Student: The target is the bacterial hydrogenase maturation factor HypA: MHEISLVQNLLQQLRDIARENNASRVLRVTMLIGPLSGVVVDSFTFGFDILAREDDLFRDATLDIVVPSAIFRCSSCGHQEETDGERPECCAACGDRIIIAHGGDDLILQQVEME

The starting minibinder is: QPEDAFDFLFKILSKHQYEFYRLYKFIKENGKEELLDILIEVIKSADSDESFESILSKAAAKNKEFKEIVRKFRQ

Computed backbone of the complex, before any changes:
């Protein structure tokens, strides 16, 4: 995964939103980075810090990153387990080994504050 | 012109993403964030096919404090 490309896409999305709203500055950007997305948070932050410097729109911007818990669901009994991203070896309720991730691979622009 | 500079910066950073990430992290760990502006200037003036090591050498040549950081980074 190339975090720089993801950041470039984010910044373009933010420019479009700012243009549509006649905003002159982005103040806060909240990104939800799924624990199963394969995105390295520090590398994403690096890309943002460097690429955002080229545009005055982002001179006051704060990047907040949210990494939610991963959710795994047992295919046999439906038991759900929240983890920090580690897949359980088996279901804690019934012992079955067929456990499926529910989401967690997303990269979502959760909130943007502009003025 | 600003759009061309951003696209070029993006292109060079993408080619050497891991190396620039490591350098960025090293600069921050050493409390030298002010050097990032110099790094960006050097990247923007680089040739499109320039290697990471050549860019690093150019930055070191431009600034004595950056030269010291590069010396430590290469160890």
């Amino acid at each position: 995964m190339h975090e720089i490309s993801l950041v470039q896409n984010l910044l373009q999305q933010l420019r479009d939103i700012a243009r549509e709203n006649n905003a002159s500055r982005v103040l806060r950007v909240t990104m939800l980075i799924g624990p199963l997305s394969g995105v390295v948070v520090d590398s994403f932050t690096f890309g943002f810090d460097i690429l955002a410097r080229e545009d005055d729109l982002f001179r006051d911007a704060t990047l907040d990153i949210v990494v939610p818990s991963a959710i795994f669901r047992c295919s046999s009994c439906g038991h759900q387990e929240e983890t920090d991203g580690e897949r359980p070896e088996c279901c804690a309720a019934c012992g079955d080994r067929i456990i499926i991730a529910h989401g967690g691979d997303d990269l979502i622009l959760q909130q943007v504050e502009m003025e | 012109q600003p759009e061309d500079a951003f696209d070029f910066l993006f292109k060079i950073l993408s080619k050497h993403q891991y190396e620039f990430y490591r350098l960025y992290k090293f600069i921050k760990e050493n409390g030298k964030e002010e050097l990032l502006d110099i790094l960006i200037e050097v990247i923007k003036s680089a040739d499109s096919d320039e290697s990471f090591e050549s860019i690093l050498s150019k930055a070191a040549a431009k600034n004595k404090e950056f030269k010291e950081i590069v010396r430590k980074f290469r160890q």

Tutor: All structures and outcomes here come from computed predictions, not from measurements of binding.

Student: The first step is S14G, where the binder's Ser14 grazes the target's Ile4. Does it bring stronger binding than the starting baseline?

Tutor: No, predicted binding weakens, and the complex cannot be modelled reliably. Serine makes little contact, so the likelier cause is that flexible glycine destabilizes the binder's first helix.

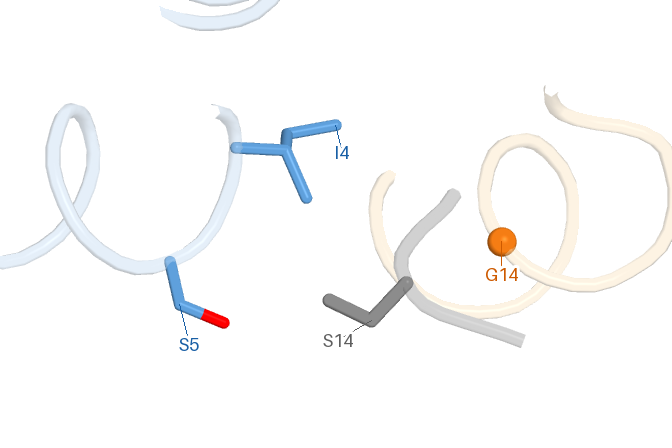
S14G near the target's Ile4 and Ser5, with the old side chain gray, the new one orange and target residues blue. Throughout, dashed lines are the polar contacts of just the one model drawn; some don't hold up in repeat predictions, and the text doesn't count them.

Student: Next come L13F and Y21W together. Leu13 rests against the target's Ile50 and Leu51, and Tyr21 against its Asp42, Ser43 and Phe46. Is the effect positive, negative or null?

Tutor: Negative, in the prediction, again with no dependable placement. Both side chains grow and may crowd the interface, but this step cannot separate them.

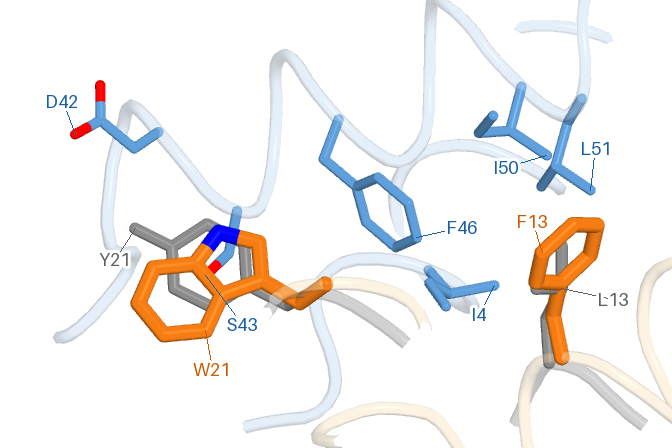
L13F and Y21W with the target's Ile4, Asp42, Ser43, Phe46, Ile50 and Leu51.

Student: How does Y21L look, replacing that same tyrosine alone?

Tutor: Unremarkable, with predicted binding about unchanged. Leucine reaches the same three target residues, so a ring seems unnecessary. The binder's Lys25 gains a salt bridge to the target's Asp42, while its Phe10 and Leu13 lose the target's Leu51. The baseline stays.

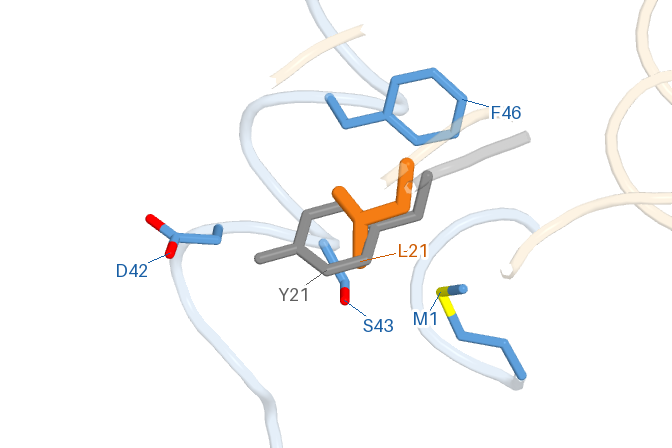
Y21L beside the target's Met1, Asp42, Ser43 and Phe46.

Student: In the binder's second helix, Ile40 lies against the target's Ile50 and Arg53. Does I40V strengthen binding?

Tutor: Yes, stronger binding is predicted, and this becomes the baseline. Val40 keeps Arg53, though both it and the binder's Leu36 lose Ile50. The binder's Phe6 now reaches the target's Glu54. Perhaps the smaller side chain lets the helices settle better, but the contacts alone don't explain the gain.

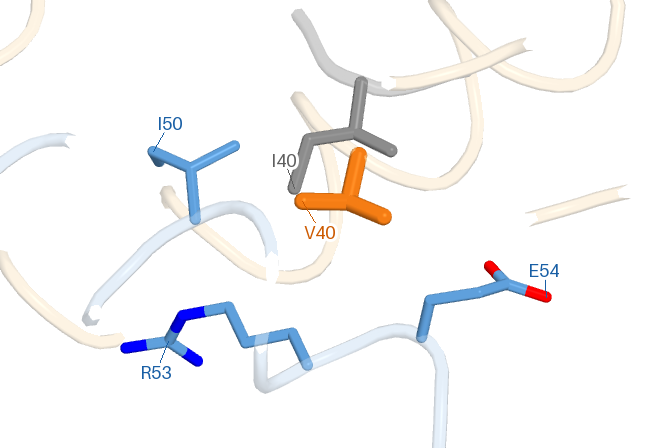
I40V with the target's Ile50, Arg53 and Glu54.

Student: Ala5, in the first helix, just brushes the target's Glu54. What is the effect of A5I?

Tutor: Strongly negative, as modelled. Ile5 and the binder's Val40 now press on Glu54, while Phe6 loses it. A bulky, branched group beside this carboxylate probably disturbs the fit, despite the added contact.

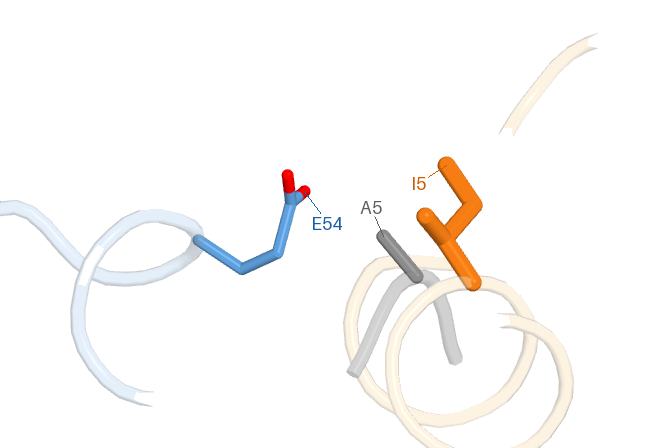
A5I next to the target's Glu54.

Student: And how does A5V look, replacing the same alanine?

Tutor: Poor; predicted binding deteriorates, though less than with isoleucine. Valine also meets Glu54 at Phe6's expense, and the binder's Tyr24 loses the target's Ile50. The penalty grows with size, suggesting this position should stay small.

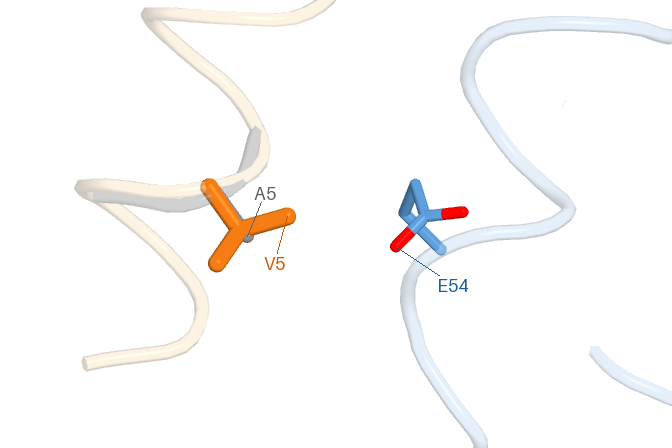
A5V next to the target's Glu54.

Student: The binder's Asp37 forms a salt bridge with the target's Arg53. Does D37Y improve on the baseline?

Tutor: No, binding is expected to weaken. Tyrosine lies against Arg53 and hydrogen-bonds to it, while Tyr24 again loses Ile50. A neutral ring seems a poor substitute for a well-placed negative charge.

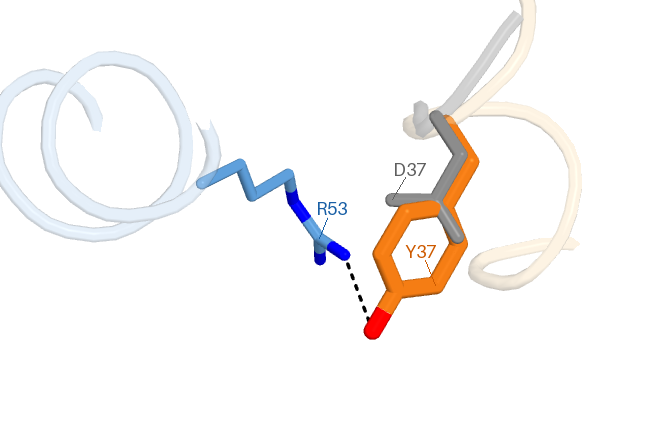
D37Y with the target's Arg53.

Student: In this baseline, Tyr21 contacts the target's Met1, Asp42 and Phe46. Is Y21W alone positive, negative or null?

Tutor: Essentially null, by prediction. Tryptophan keeps only Phe46, which may be the contact that matters. This points toward L13F as the trouble in the earlier pair, although the baseline has changed since then.

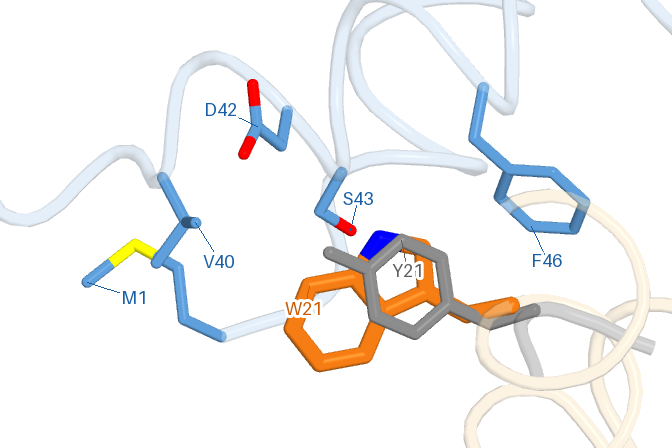
Y21W among the target's Met1, Val40, Asp42, Ser43 and Phe46.

Student: Tyr24 sits against the target's Phe46, Asp49 and Ile50, and hydrogen-bonds to Asp49. How does Y24P look?

Tutor: Very poor; predicted binding falls sharply, and no trustworthy arrangement emerges. Proline removes the ring and hydroxyl, and cannot donate the backbone hydrogen bond a helix needs. Both the contact surface and the first helix probably suffer.

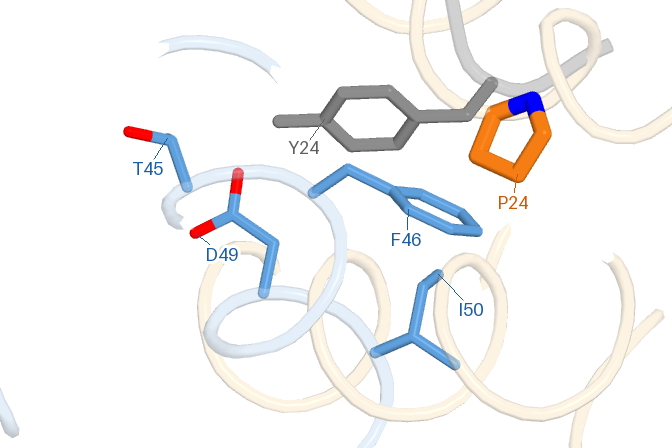
Y24P, overlaid on the earlier design's pose, with the target's Thr45, Phe46, Asp49 and Ile50.

Student: Now F20L with Y21L. Both binder rings touch the target's Phe46, and Tyr21 also meets its Met1 and Asp42. Does binding get stronger?

Tutor: No, it weakens in the model. Both leucines contact only Phe46, while Phe10 loses the target's Leu51 and Tyr24 its Ile50. Y21L alone was tolerated on the earlier baseline, so Phe20 may be the more valuable ring, or Phe46 may need at least one of the two.

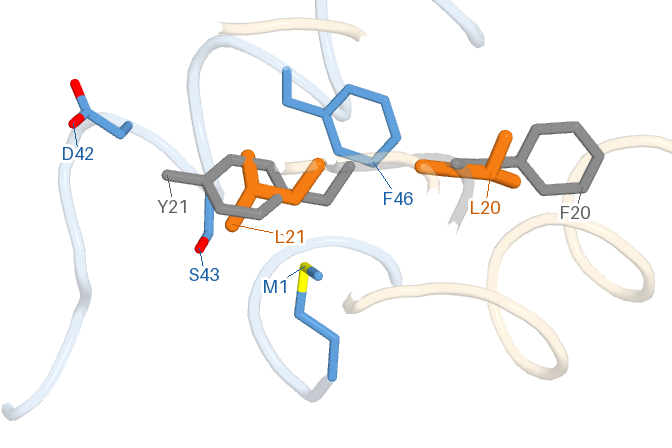
F20L and Y21L with the target's Met1, Asp42, Ser43 and Phe46.

Student: The binder's Phe6 nestles among the target's Gln8, Leu11, Leu51 and Glu54. Which way does F6Y move affinity?

Tutor: Neither way; the predicted effect is about null. Tyrosine loses Leu11 but keeps the other three. The ring apparently does the work, with the hydroxyl tolerated at this partly polar site. Phenylalanine stays.

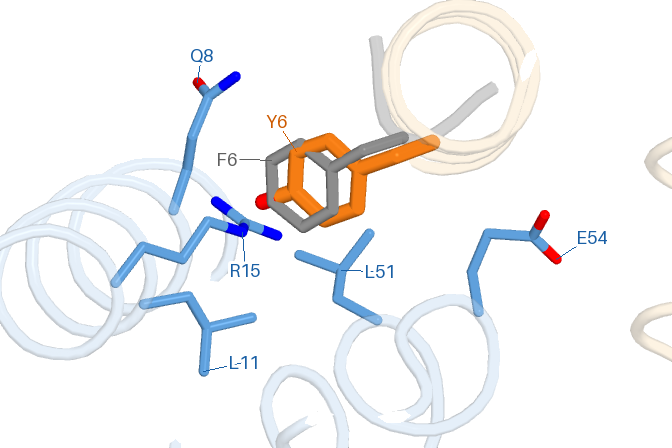
F6Y among the target's Gln8, Leu11, Arg15, Leu51 and Glu54.

Student: How does F6V with D37E look? That changes the same ring and the aspartate paired with the target's Arg53.

Tutor: Poor; computed binding declines. Val6 retains only Leu51, and Glu37 hardly reaches Arg53, though the binder's Asp7 gains a hydrogen bond to the target's Gln8. Either the lost ring or the lost salt bridge could be responsible. Keeping a charge does not guarantee keeping its pairing.

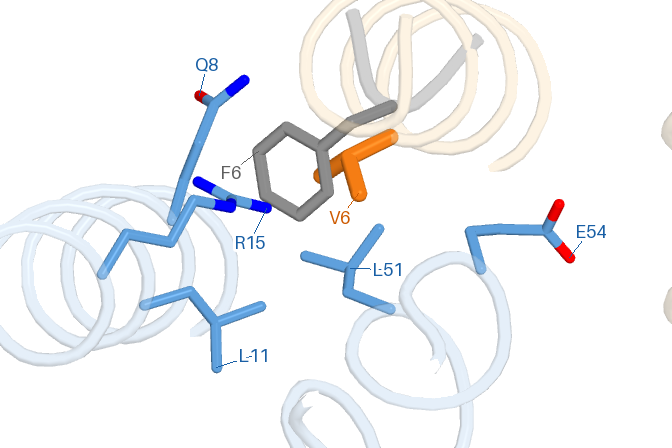
F6V among the target's Gln8, Leu11, Arg15, Leu51 and Glu54.

Student: Next, Q17Y and Y24F. Gln17 touches the target's Met1 and hydrogen-bonds to its backbone; Tyr24 contacts its Phe46 and Ile50 and hydrogen-bonds to its Asp49. Does the pair beat the baseline?

Tutor: No, weaker binding is predicted. Tyr17 trades Met1 for the target's Ile4 and Phe46, and hydrogen-bonds to its Ser43 through both side chain and backbone. Phe24 keeps only Phe46. The binder's Lys28 loses its salt bridge to Asp49, Phe6 loses Glu54, and Leu36 loses Arg53. The new bonds apparently don't repay these losses, but neither swap is isolated.

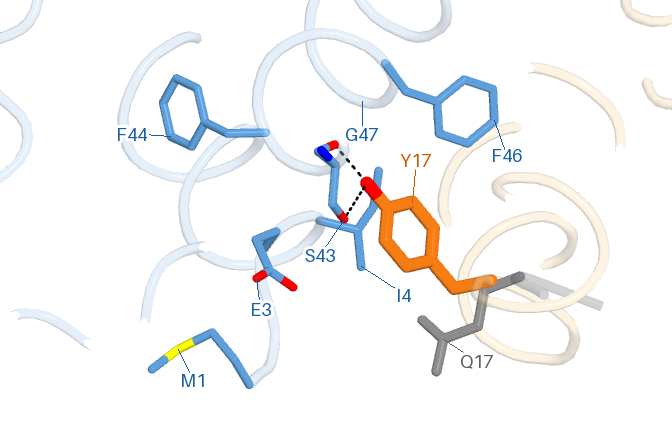
Q17Y with the target's Met1, Glu3, Ile4, Ser43, Phe44, Phe46 and Gly47.

Student: The binder's Phe20 leans on the target's Phe46, and its Val40 on the target's Arg53. What is the effect of F20V with V40N?

Tutor: Strongly negative in the prediction, leaving the binder's placement uncertain. One swap removes a ring and the other makes a nonpolar position polar. Either might disrupt the interface or the binder's own fold.

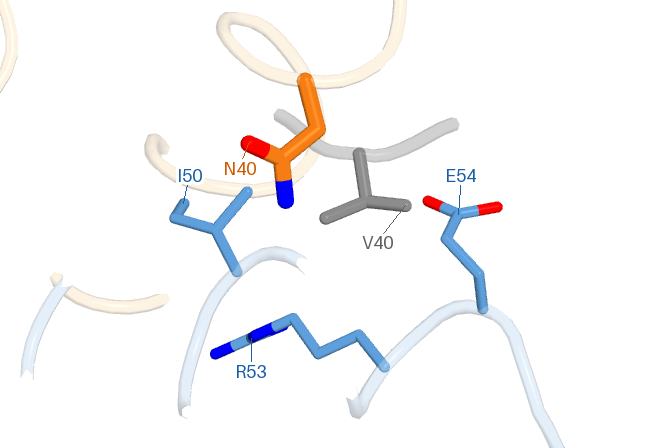
V40N with the target's Ile50, Arg53 and Glu54.

Student: How does K28H look, given Lys28's salt bridge with the target's Asp49?

Tutor: Unremarkable; modelled binding holds about level, so the baseline stays. Histidine makes no lasting target contact, while Leu36 regains the target's Ile50. This bridge seems dispensable, perhaps because water competes for it.

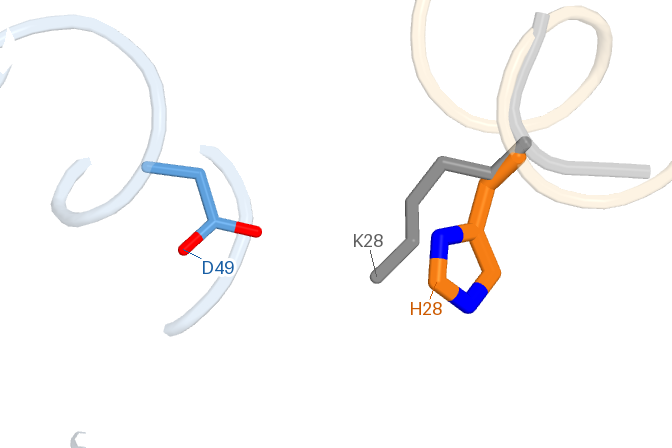
K28H near the target's Asp49.

Student: Now P2D with F10Q. Pro2 skims the target's Glu54, and Phe10 covers its Ile4, Ser5, Gln8 and Leu51. Does stronger binding result?

Tutor: No, predicted binding drops. Asp2 has no stable target contact. Gln10 keeps Ile4 and Gln8 and hydrogen-bonds to Ser5, but loses Leu51. Elsewhere, Asp7 bonds to Gln8 and Leu36 regains Ile50, while Gln17 loses its bond to Met1. Losing hydrophobic cover is a plausible cause, though Asp2 might also repel Glu54.

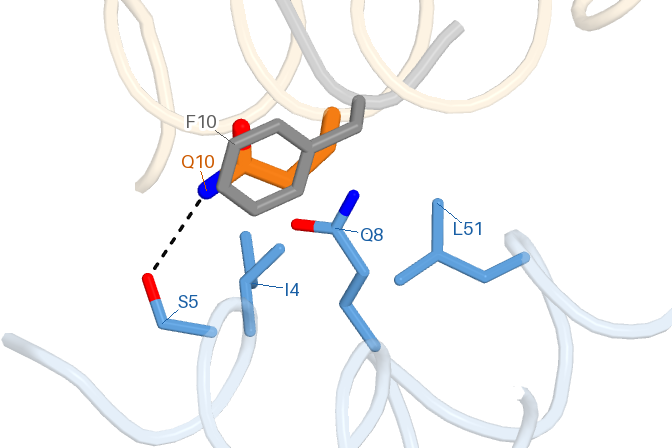
F10Q with the target's Ile4, Ser5, Gln8 and Leu51.

Student: What about D7L with L9F? Asp7 only grazes the target's Gln8, and Leu9 rests on its Ile50 and Leu51. Positive, negative or null?

Tutor: Positive, as predicted, and both swaps enter the baseline. Leu7 still only brushes Gln8, while Phe9 keeps both contacts and adds the target's Glu54. Tyr21 loses Asp42, and the binder's Lys44 loses its salt bridge to Glu54. The ring may cover the hydrophobic patch better, while leucine favors the helix and removes a charge facing an acidic target. Neither can be credited alone.

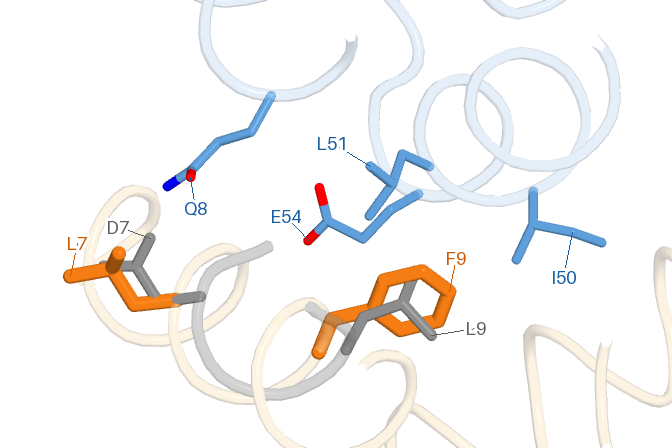
D7L and L9F with the target's Gln8, Ile50, Leu51 and Glu54.

Student: Which design is best overall?

Tutor: That one, carrying I40V, D7L and L9F. Its interface is confidently modelled, and its predicted binding is far better than at the start. The sequence is: QPEDAFLFFFKILSKHQYEFYRLYKFIKENGKEELLDILVEVIKSADSDESFESILSKAAAKNKEFKEIVRKFRQ

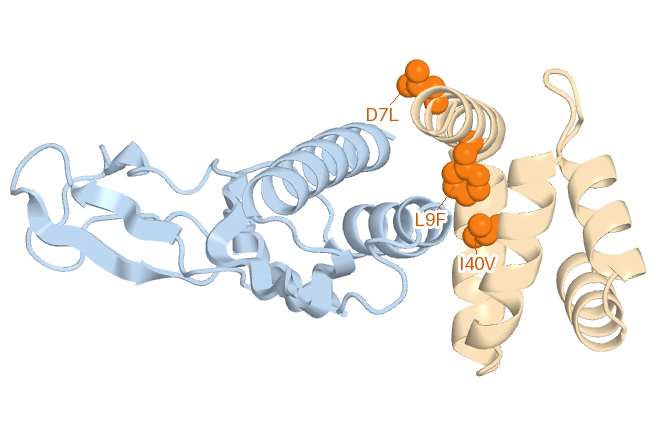
The final complex, with the target pale blue, the binder pale orange and the side chains that differ from the start as orange spheres.

Student: So what does this target want from a binder?

Tutor: The predictions favor a hydrophobic face along the binder's first helix. Phe6, Phe9, Phe10 and Leu13 surround the target's Leu51 and extend to its Ile4, Leu11 and Ile50. Position 6 accepts either phenylalanine or tyrosine. Further along, Phe20, Tyr21 and Tyr24 meet the target's Phe46, with position 21 also tolerating leucine or tryptophan.

Among polar contacts, they favor keeping the binder's Asp37 paired with the target's Arg53 and, less certainly, Tyr24 bonded to its Asp49 and Gln17 to its Met1 backbone. The salt bridges from the binder's Lys28 and Lys44 appear expendable. Position 40 does better with valine than isoleucine, and leucine at 7 accompanies the ring at 9.

They disfavor branched bulk at position 5 and glycine or proline within the first helix. Enlarging Leu13, shrinking Phe6 or Phe20, and making positions 10 or 40 polar also look risky, though that evidence comes only from paired swaps.